The binder covers a patch of the protein with UniProt accession Q9FT69 that takes in one face of a helix, a short strand beside it and the neighbouring loops. The binder is a nanobody (VHH), and residues are numbered sequentially along each chain, without an antibody numbering scheme.

Target sequence: LSTWVAHKDCLVLAATGSGKSLCFQIPALLTGKVVVVISPLISLMHDQCLKLSRHKVSACFLGSGQLDNCIEEKAMQGMYQIIYVCPETVVRLIKPLQKLAKTHGIALFAIDEAHCVSKWGHDFRPHYRKLSVLRENFCASNLEFLEYDVPIMALTATATVNVQEDILESLHLSKET

Starting design: QLQLVETGGGLVKPGGSLRLSCVVSGFTFSHYAMAWVRQAPGKELEWVSGISPGGGRIYYKDSVKGRFTISTDNAKNTLYLQMSSLKPEDTAVYYCARYSKDWTRTMFDYWGQGTQVTVSS

Predicted complex (target, then binder):
């Protein structure tokens, strides 16, 4: 969390069930800004939204598996604190998300299950390798209204050193000391 | 008075089949998306499948694709889950749930009481 406060990218390695999702949920609650979470499976997004709904946090997911066509418009109007999206959908939504960042602010992008970017991992998903566009489209040099780059938080339960390095390189994450 | 009532659970051997039914009353069934959500003992709620109003869009959790089929019968106000090739990991209480039209307040606004499915030799 301290890395996020300093407006820097980070890689979070935390066991399943250790509260890993709090790393991106707390910034949404503390700042009042939107957190966008990239997730690989519609069932995971459903389960997370269900859990947040039971804790009275407004959340939604966008993309494959969403049955209500109006939710995307409401999300881009800033009605949800946490927006889950599948990787292919976030690429389509770059322009609307830039507008959301201007009007309501985006505290960070969280890339959940970040090991999916690596072909050396057991759960490779090709659309994850396209997520480097987040850095390119949400940096202060490209968006004049941003004082700082929108931080990118990559999260995974397990990753070898090779997978960790692949995550950092493929997503163009800033290296922190 | 809005009600969702699940039936069709039971004990079945691995590889077997069951058909769950959820009879609804108190709302216009064809206007709402519906889902099946399950909970294994000691586990969190887990979304299984969803179906749009009118039945045109259907989604499944990956681990049940090809084995489970969600459907509706608007004339009987009934949501179904046909389960085949059942595995021990499918053991759970299965709930029928209605998607809210206002997710800023809740994702599912009404739930049934659940029906037990047990897959065991």
């Amino acid at each position: 969390l301290s890395t996020w406060v300093a407006h820097k990218d980070c890689l979070v390695l935390a066991a399943t069930g250790s509260g890993k999702s709090l790393c991106f949920q707390i910034p949404a609650l503390l700042t009042g800004k939107v957190v966008v979470v990239i997730s690989p499976l519609i069932s995971l997004m459903h389960d997370q939204c269900l859990k947040l709904s039971r804790h009275k946090v407004s959340a939604c997911f966008l993309g494959s598996g969403q049955l209500d066509n109006c939710i995307e418009e409401k999300a881009m109007q800033g009605m949800y604190q946490i927006i889950y999206v599948c990787p292919e959908t976030v690429v389509r939504l770059i322009k609307p998300l830039q507008k959301l960042a201007k009007t309501h602010g985006i505290a960070l992008f969280a890339i959940d299950e970040a090991h999916c970017v690596s072909k050396w991992g057991h759960d490779f998903r090709p659309h994850y390798r396209k997520l480097s566009v987040l850095r390119e489209n949400f940096c202060a040099s490209n968006l004049e209204f941003l004082e700082y780059d929108v931080p990118i938080m990559a999260l995974t339960a397990t990753a070898t050193v090779n997978v960790q390095e692949d995550i950092l390189e493929s997503l163009h994450l800033s290296k922190e000391t | 008075q809005l009600q969702l009532v699940e039936t069709g659970g039971g004990l079945v051997k691995p590889g077997g089949s069951l058909r769950l039914s959820c009879v609804v009353s108190g709302f216009t069934f064809s206007h709402y998306a519906m889902a099946w959500v399950r909970q294994a003992p000691g586990k969190e709620l887990e979304w299984v499948s969803g179906i749009s109003p009118g039945g045109g869009r259907i989604y499944y959790k990956d681990s049940v694709k090809g084995r489970f089929t969600i459907s509706t019968d608007n004339a009987k106000n009934t949501l179904y889950l046909q389960m085949s090739s059942l595995k021990p990991e499918d053991t759970a209480v299965y709930y029928c749930a209605r998607y809210s039209k206002d997710w800023t307040r809740t994702m599912f606004d009404y739930w049934g009481q659940g029906t037990q499915v047990t897959v065991s030799s």

All structures here are predicted, and every binding outcome is computed from their interfaces rather than measured.

At the start, the binder's framework residues Leu45, Trp47 and Trp111 lie along the target helix from Ile42 to Arg54. CDR1 and CDR2 meet the target loop around Leu67, while CDR3 reaches across helix and strand. Each trial mutates the best design so far, called the parent, and is compared with it.

Trial 1 introduces F29Y in CDR1 and G54S in CDR2. After these mutations, the predicted affinity for the target is about the same. Neither position makes a lasting contact with the target before or after, so the added hydroxyls appear to have no partner there. The starting design remains the parent.

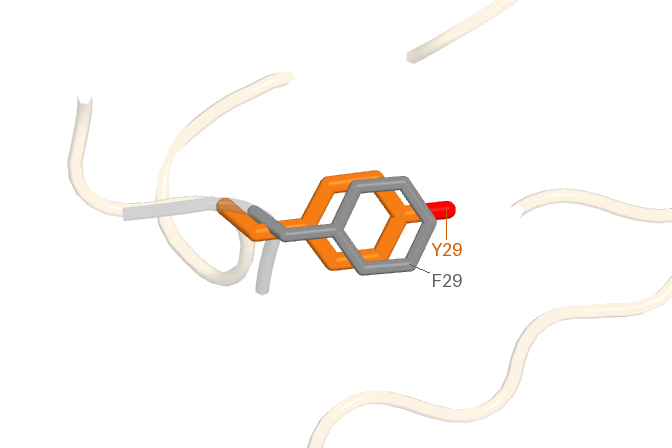
F29Y, with no target residue near enough to draw; close-ups show the old side chain in gray, the new one in orange and target residues in blue. Each close-up shows one of several predicted models, with close polar atoms joined by dashes; the discussion ignores those that don't recur across predictions.

In trial 2, W103Y and R105T in CDR3 are expected to lower affinity sharply. The parent's Trp103 rests against target Cys60, Phe61, Ile71 and Tyr80, whereas Arg105 only grazes target Ser53. The variant cannot be placed reliably on the target, so its contacts are unknown. Tyrosine may be too small for the largely hydrophobic surface that the indole covers, although the mutations are not tested separately. Both are dropped.

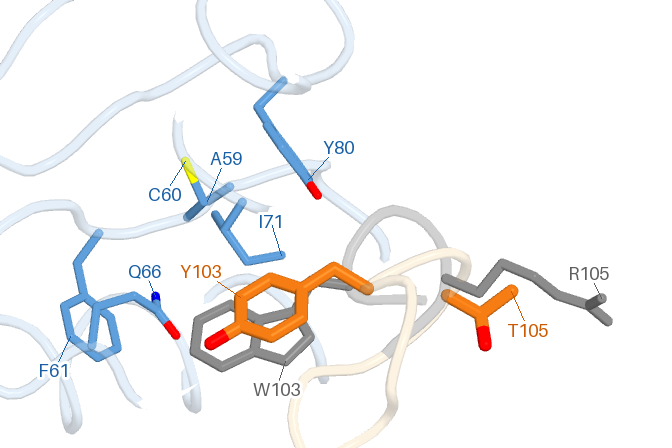
W103Y and R105T, with target Ala59, Cys60, Phe61, Gln66, Ile71 and Tyr80.

For the G54S, K61P variant of trial 3, modelled binding improves. Ser54 stays off the target. In the framework, Lys61 leans on target Ser43, which the shorter proline only brushes, and binder Phe108 gains a contact with target His46. Since G54S is also part of the neutral first trial, proline is the likelier cause, perhaps by stiffening the local backbone. This variant becomes the parent.

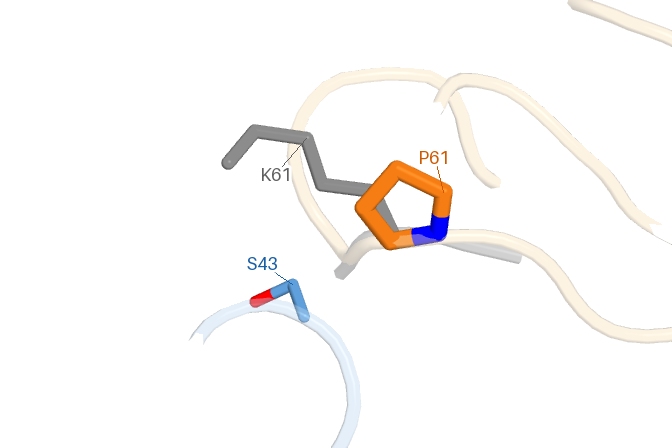
K61P, with target Ser43.

Trial 4 pairs the reversion P61K with T106S in CDR3, after which the computed affinity is lower. Thr106 hydrogen-bonds to target Ser53, but serine hardly reaches it, possibly because threonine's methyl helps aim the hydroxyl. Lys61 settles back on target Ser43. Binder Phe108 leaves target His46 and binder Arg57 loses a hydrogen bond to target Asn69, though Trp103 picks up target Gln66. Either mutation could carry the cost, and neither is kept.

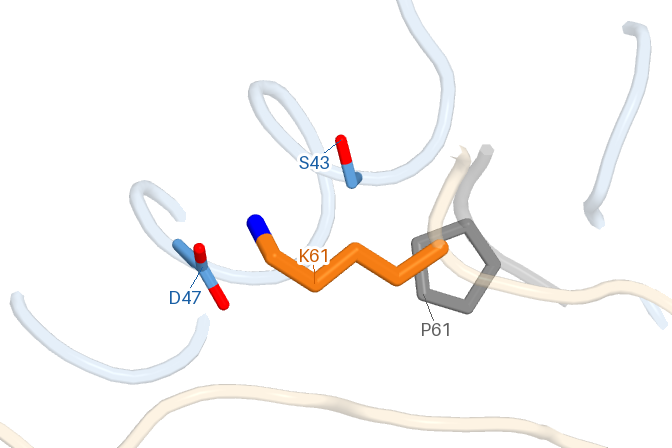
P61K, with target Ser43 and Asp47.

In trial 5, A33H in CDR1 together with P61K is expected to lower affinity. Ala33 sits against target Leu67, and histidine extends that contact to Asp68. Lys61 again meets target Ser43 while binder Phe108 loses target His46. The ring may crowd the target loop, but losing the proline could also explain the result. The parent stands.

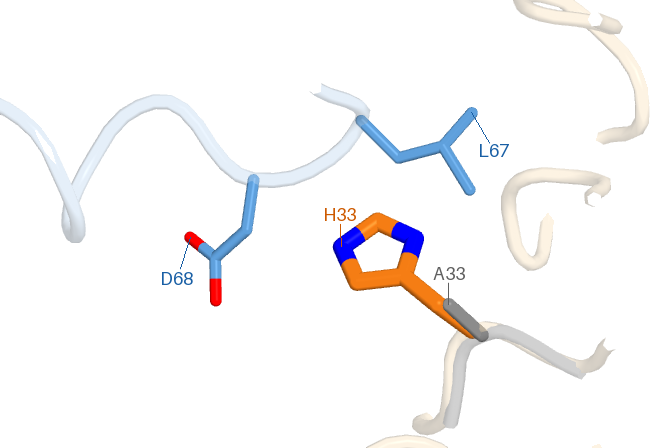
A33H, with target Leu67 and Asp68.

For trial 6, the A33N, P61K, T106V variant, binding is predicted to persist roughly unchanged. Asn33 keeps alanine's contact with target Leu67. Valine has threonine's shape without its hydroxyl, so the hydrogen bond to target Ser53 goes, and Lys61 and Phe108 behave as in trial 5. That bond therefore seems dispensable here, perhaps because Asn33 or the branched valine compensates. None of the three is carried forward.

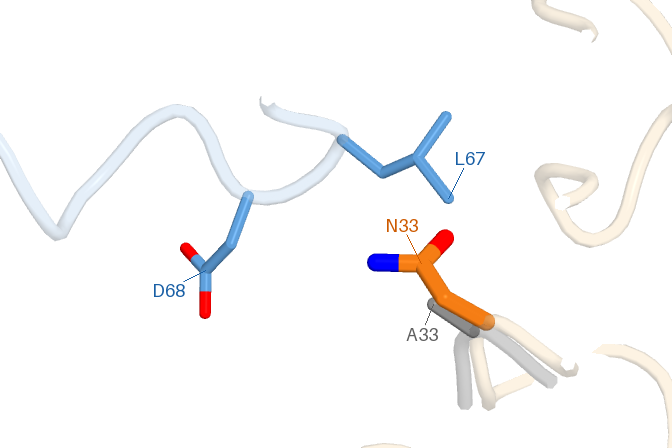
A33N, with target Leu67 and Asp68.

Trial 7 combines S30D and A33K in CDR1 with P61K, and the predicted affinity is much lower. Position 30 stays clear of the target, and the reversion brings its usual contact changes. Lys33 reaches target Asp68 as well as Leu67, but forms no salt bridge. A long, charged side chain may be costly to confine against this loop, although Asp30 could contribute indirectly. The parent is retained.

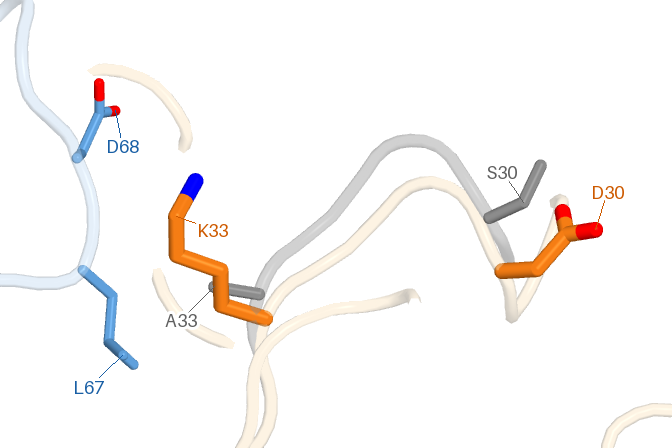
A33K and S30D, with target Leu67 and Asp68.

In trial 8, H31S, A33N and A35G in CDR1, G50S in CDR2 and P61K are together expected to raise affinity. Asn33 holds on to target Leu67, and Ser50 skims target His46 and Leu67, where glycine skims only Leu67. Positions 31 and 35 make no stable contact, and Lys61 lightly touches target Ser43 and Asp47. Binder Trp103 gains target Gln66, while Trp47 loses its hydrogen bond to target His46 and Tyr99 comes off target Leu67. These contacts do not explain the gain, and no single mutation can be credited. All five pass into the new parent.

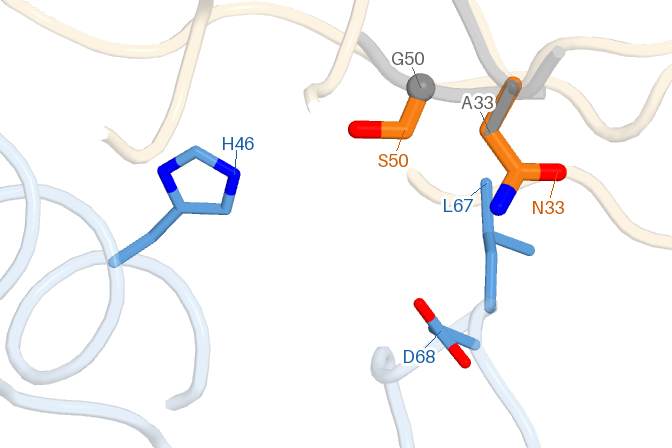
A33N and G50S, with target His46, Leu67 and Asp68.

For the K61R, R105K variant of trial 9, computed binding stays about level. Arg61 presses on target Ser43 and forms a salt bridge with Asp47, both of which lysine only grazes. However, binder Glu46 now lies near target Asp47 too, and repulsion between the acids may cancel the benefit. Position 105 is off the target in both designs. The parent is unchanged.

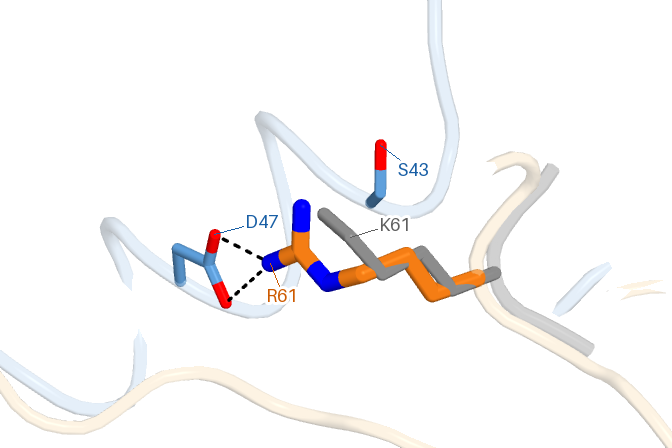
K61R, with target Ser43 and Asp47.

Trial 10 makes G35A in CDR1, S54K in CDR2 and K65Q in the framework. Afterwards, the modelled affinity is about the same. None of these positions engages the target with either residue. Binder Tyr59 gains packing and a hydrogen bond to the backbone of target Ser64, with no evident net benefit. The mutations are set aside.

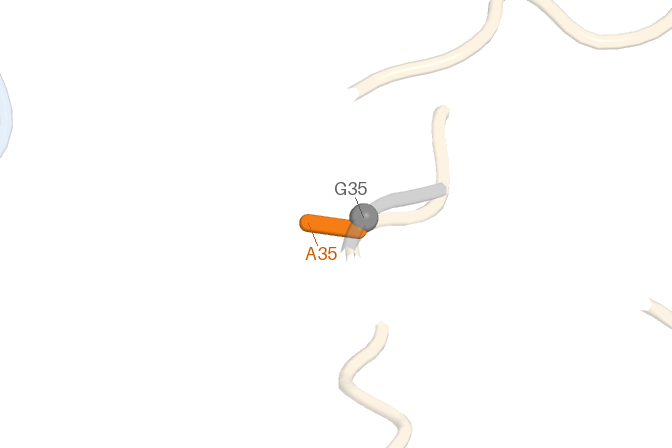
G35A, with no target residue near enough to draw.

In trial 11, Y99Q in CDR3 is expected to lower affinity greatly. Tyr99 both lies against target His46 and hydrogen-bonds to it, and with glutamine no dependable binding arrangement emerges. Glutamine can form hydrogen bonds, so the missing feature is probably the reach and rigid surface of the phenol ring. As the only mutation, it accounts for the loss, and Tyr99 stays.

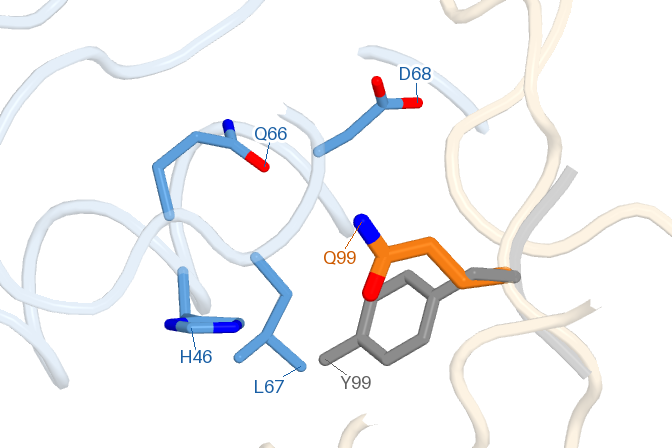
Y99Q, with target His46, Gln66, Leu67 and Asp68.

For trial 12, with S50N and S52N in CDR2, predicted binding improves slightly. Where Ser50 makes only glancing contacts, Asn50 sits against target Leu67 and hydrogen-bonds to the backbone of Gly65. Position 52 just brushes target Leu67 either way. The longer amide at 50 plausibly spans a gap that serine cannot, though its effect is not isolated. Both mutations enter the parent.

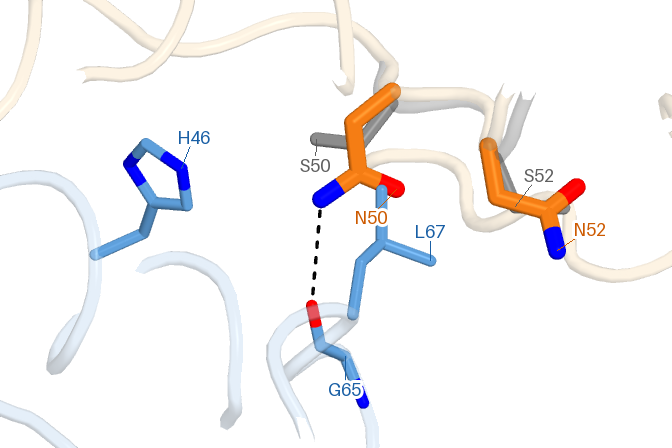
S50N and S52N, with target His46, Gly65 and Leu67.

Trial 13 makes Y59L in CDR2, after which the computed affinity is about the same. Tyrosine covers target Gly65 and Leu67, whereas leucine turns to Ile42. Binder Arg57 gains a hydrogen bond to the backbone of target Ser64, but Asn50 loses its bond to target Gly65, and Trp47 and Lys61 slip off target Ile42 and Ser43 respectively. The site seems to accept either arrangement, so the Asn50 bond looks optional. The parent keeps Tyr59.

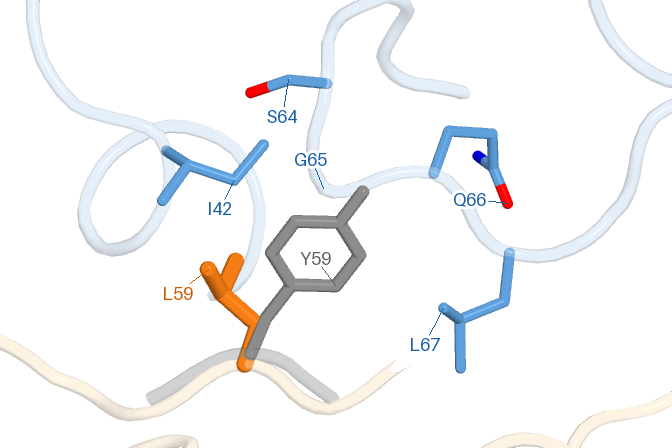
Y59L, with target Ile42, Ser64, Gly65, Gln66 and Leu67.

In trial 14, G35A, N50D and N52S are expected to lower affinity. Asp50 still contacts target Leu67 but hydrogen-bonds to His46 instead of the Gly65 backbone. Position 35 remains out of contact and 52 remains marginal. Binder Tyr99 loses its packing against target His46, and Trp47 and Lys61 lose target Ile42 and Ser43. The carboxylate may be costly to bury or may disturb the packing around the histidine, though the other mutations could share the blame. All three are discarded.

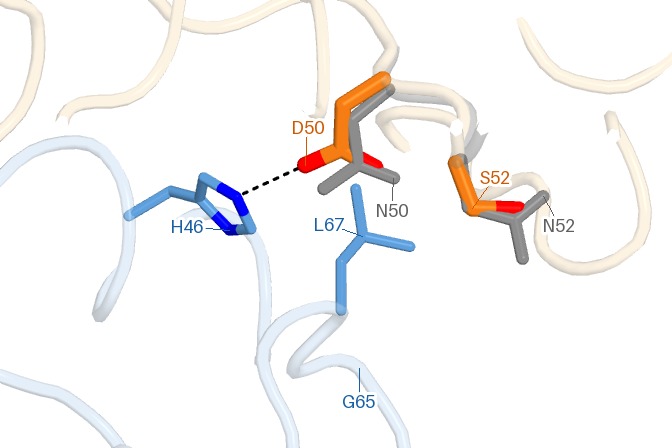
N50D and N52S, with target His46, Gly65 and Leu67.

The best design overall comes from trial 12 and differs from the start by H31S, A33N, A35G, G50N, S52N and G54S. It is predicted to bind far better than the starting design, with moderate confidence in the modelled interface.

Final design: QLQLVETGGGLVKPGGSLRLSCVVSGFTFSSYNMGWVRQAPGKELEWVSNINPSGGRIYYKDSVKGRFTISTDNAKNTLYLQMSSLKPEDTAVYYCARYSKDWTRTMFDYWGQGTQVTVSS

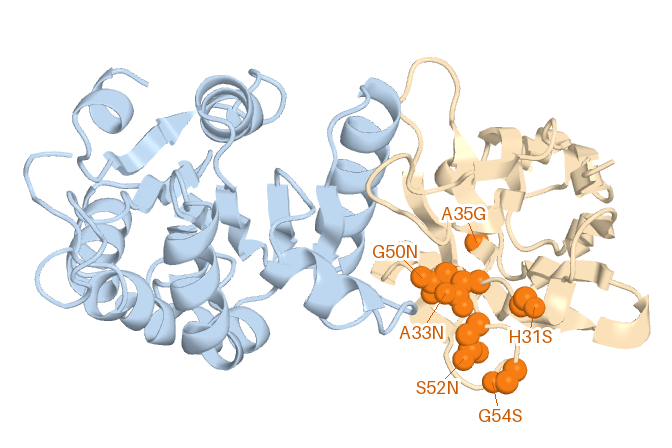
The final complex, with the target in pale blue, the binder in pale orange and side chains that differ from the start as orange spheres.

Against this target, the predictions favor large aromatic side chains in CDR3: Tyr99 on target His46 and, less directly tested, Trp103 on the surface around target Phe61 and Tyr80. Binder Leu45, Trp47, Met107, Phe108 and Trp111 supply hydrophobic cover for the helix around target His46 and Leu50, although no trial varies them. Beside target Leu67, the predictions favor compact, neutral residues, with asparagine at binder positions 33 and 50. Position 59 accepts tyrosine or leucine, and 61 tolerates lysine, arginine or proline. The changes to avoid are shrinking the aromatics at 99 and 103 and, judging from combined mutations, placing a bulky or positive side chain at 33 or an acid at 50.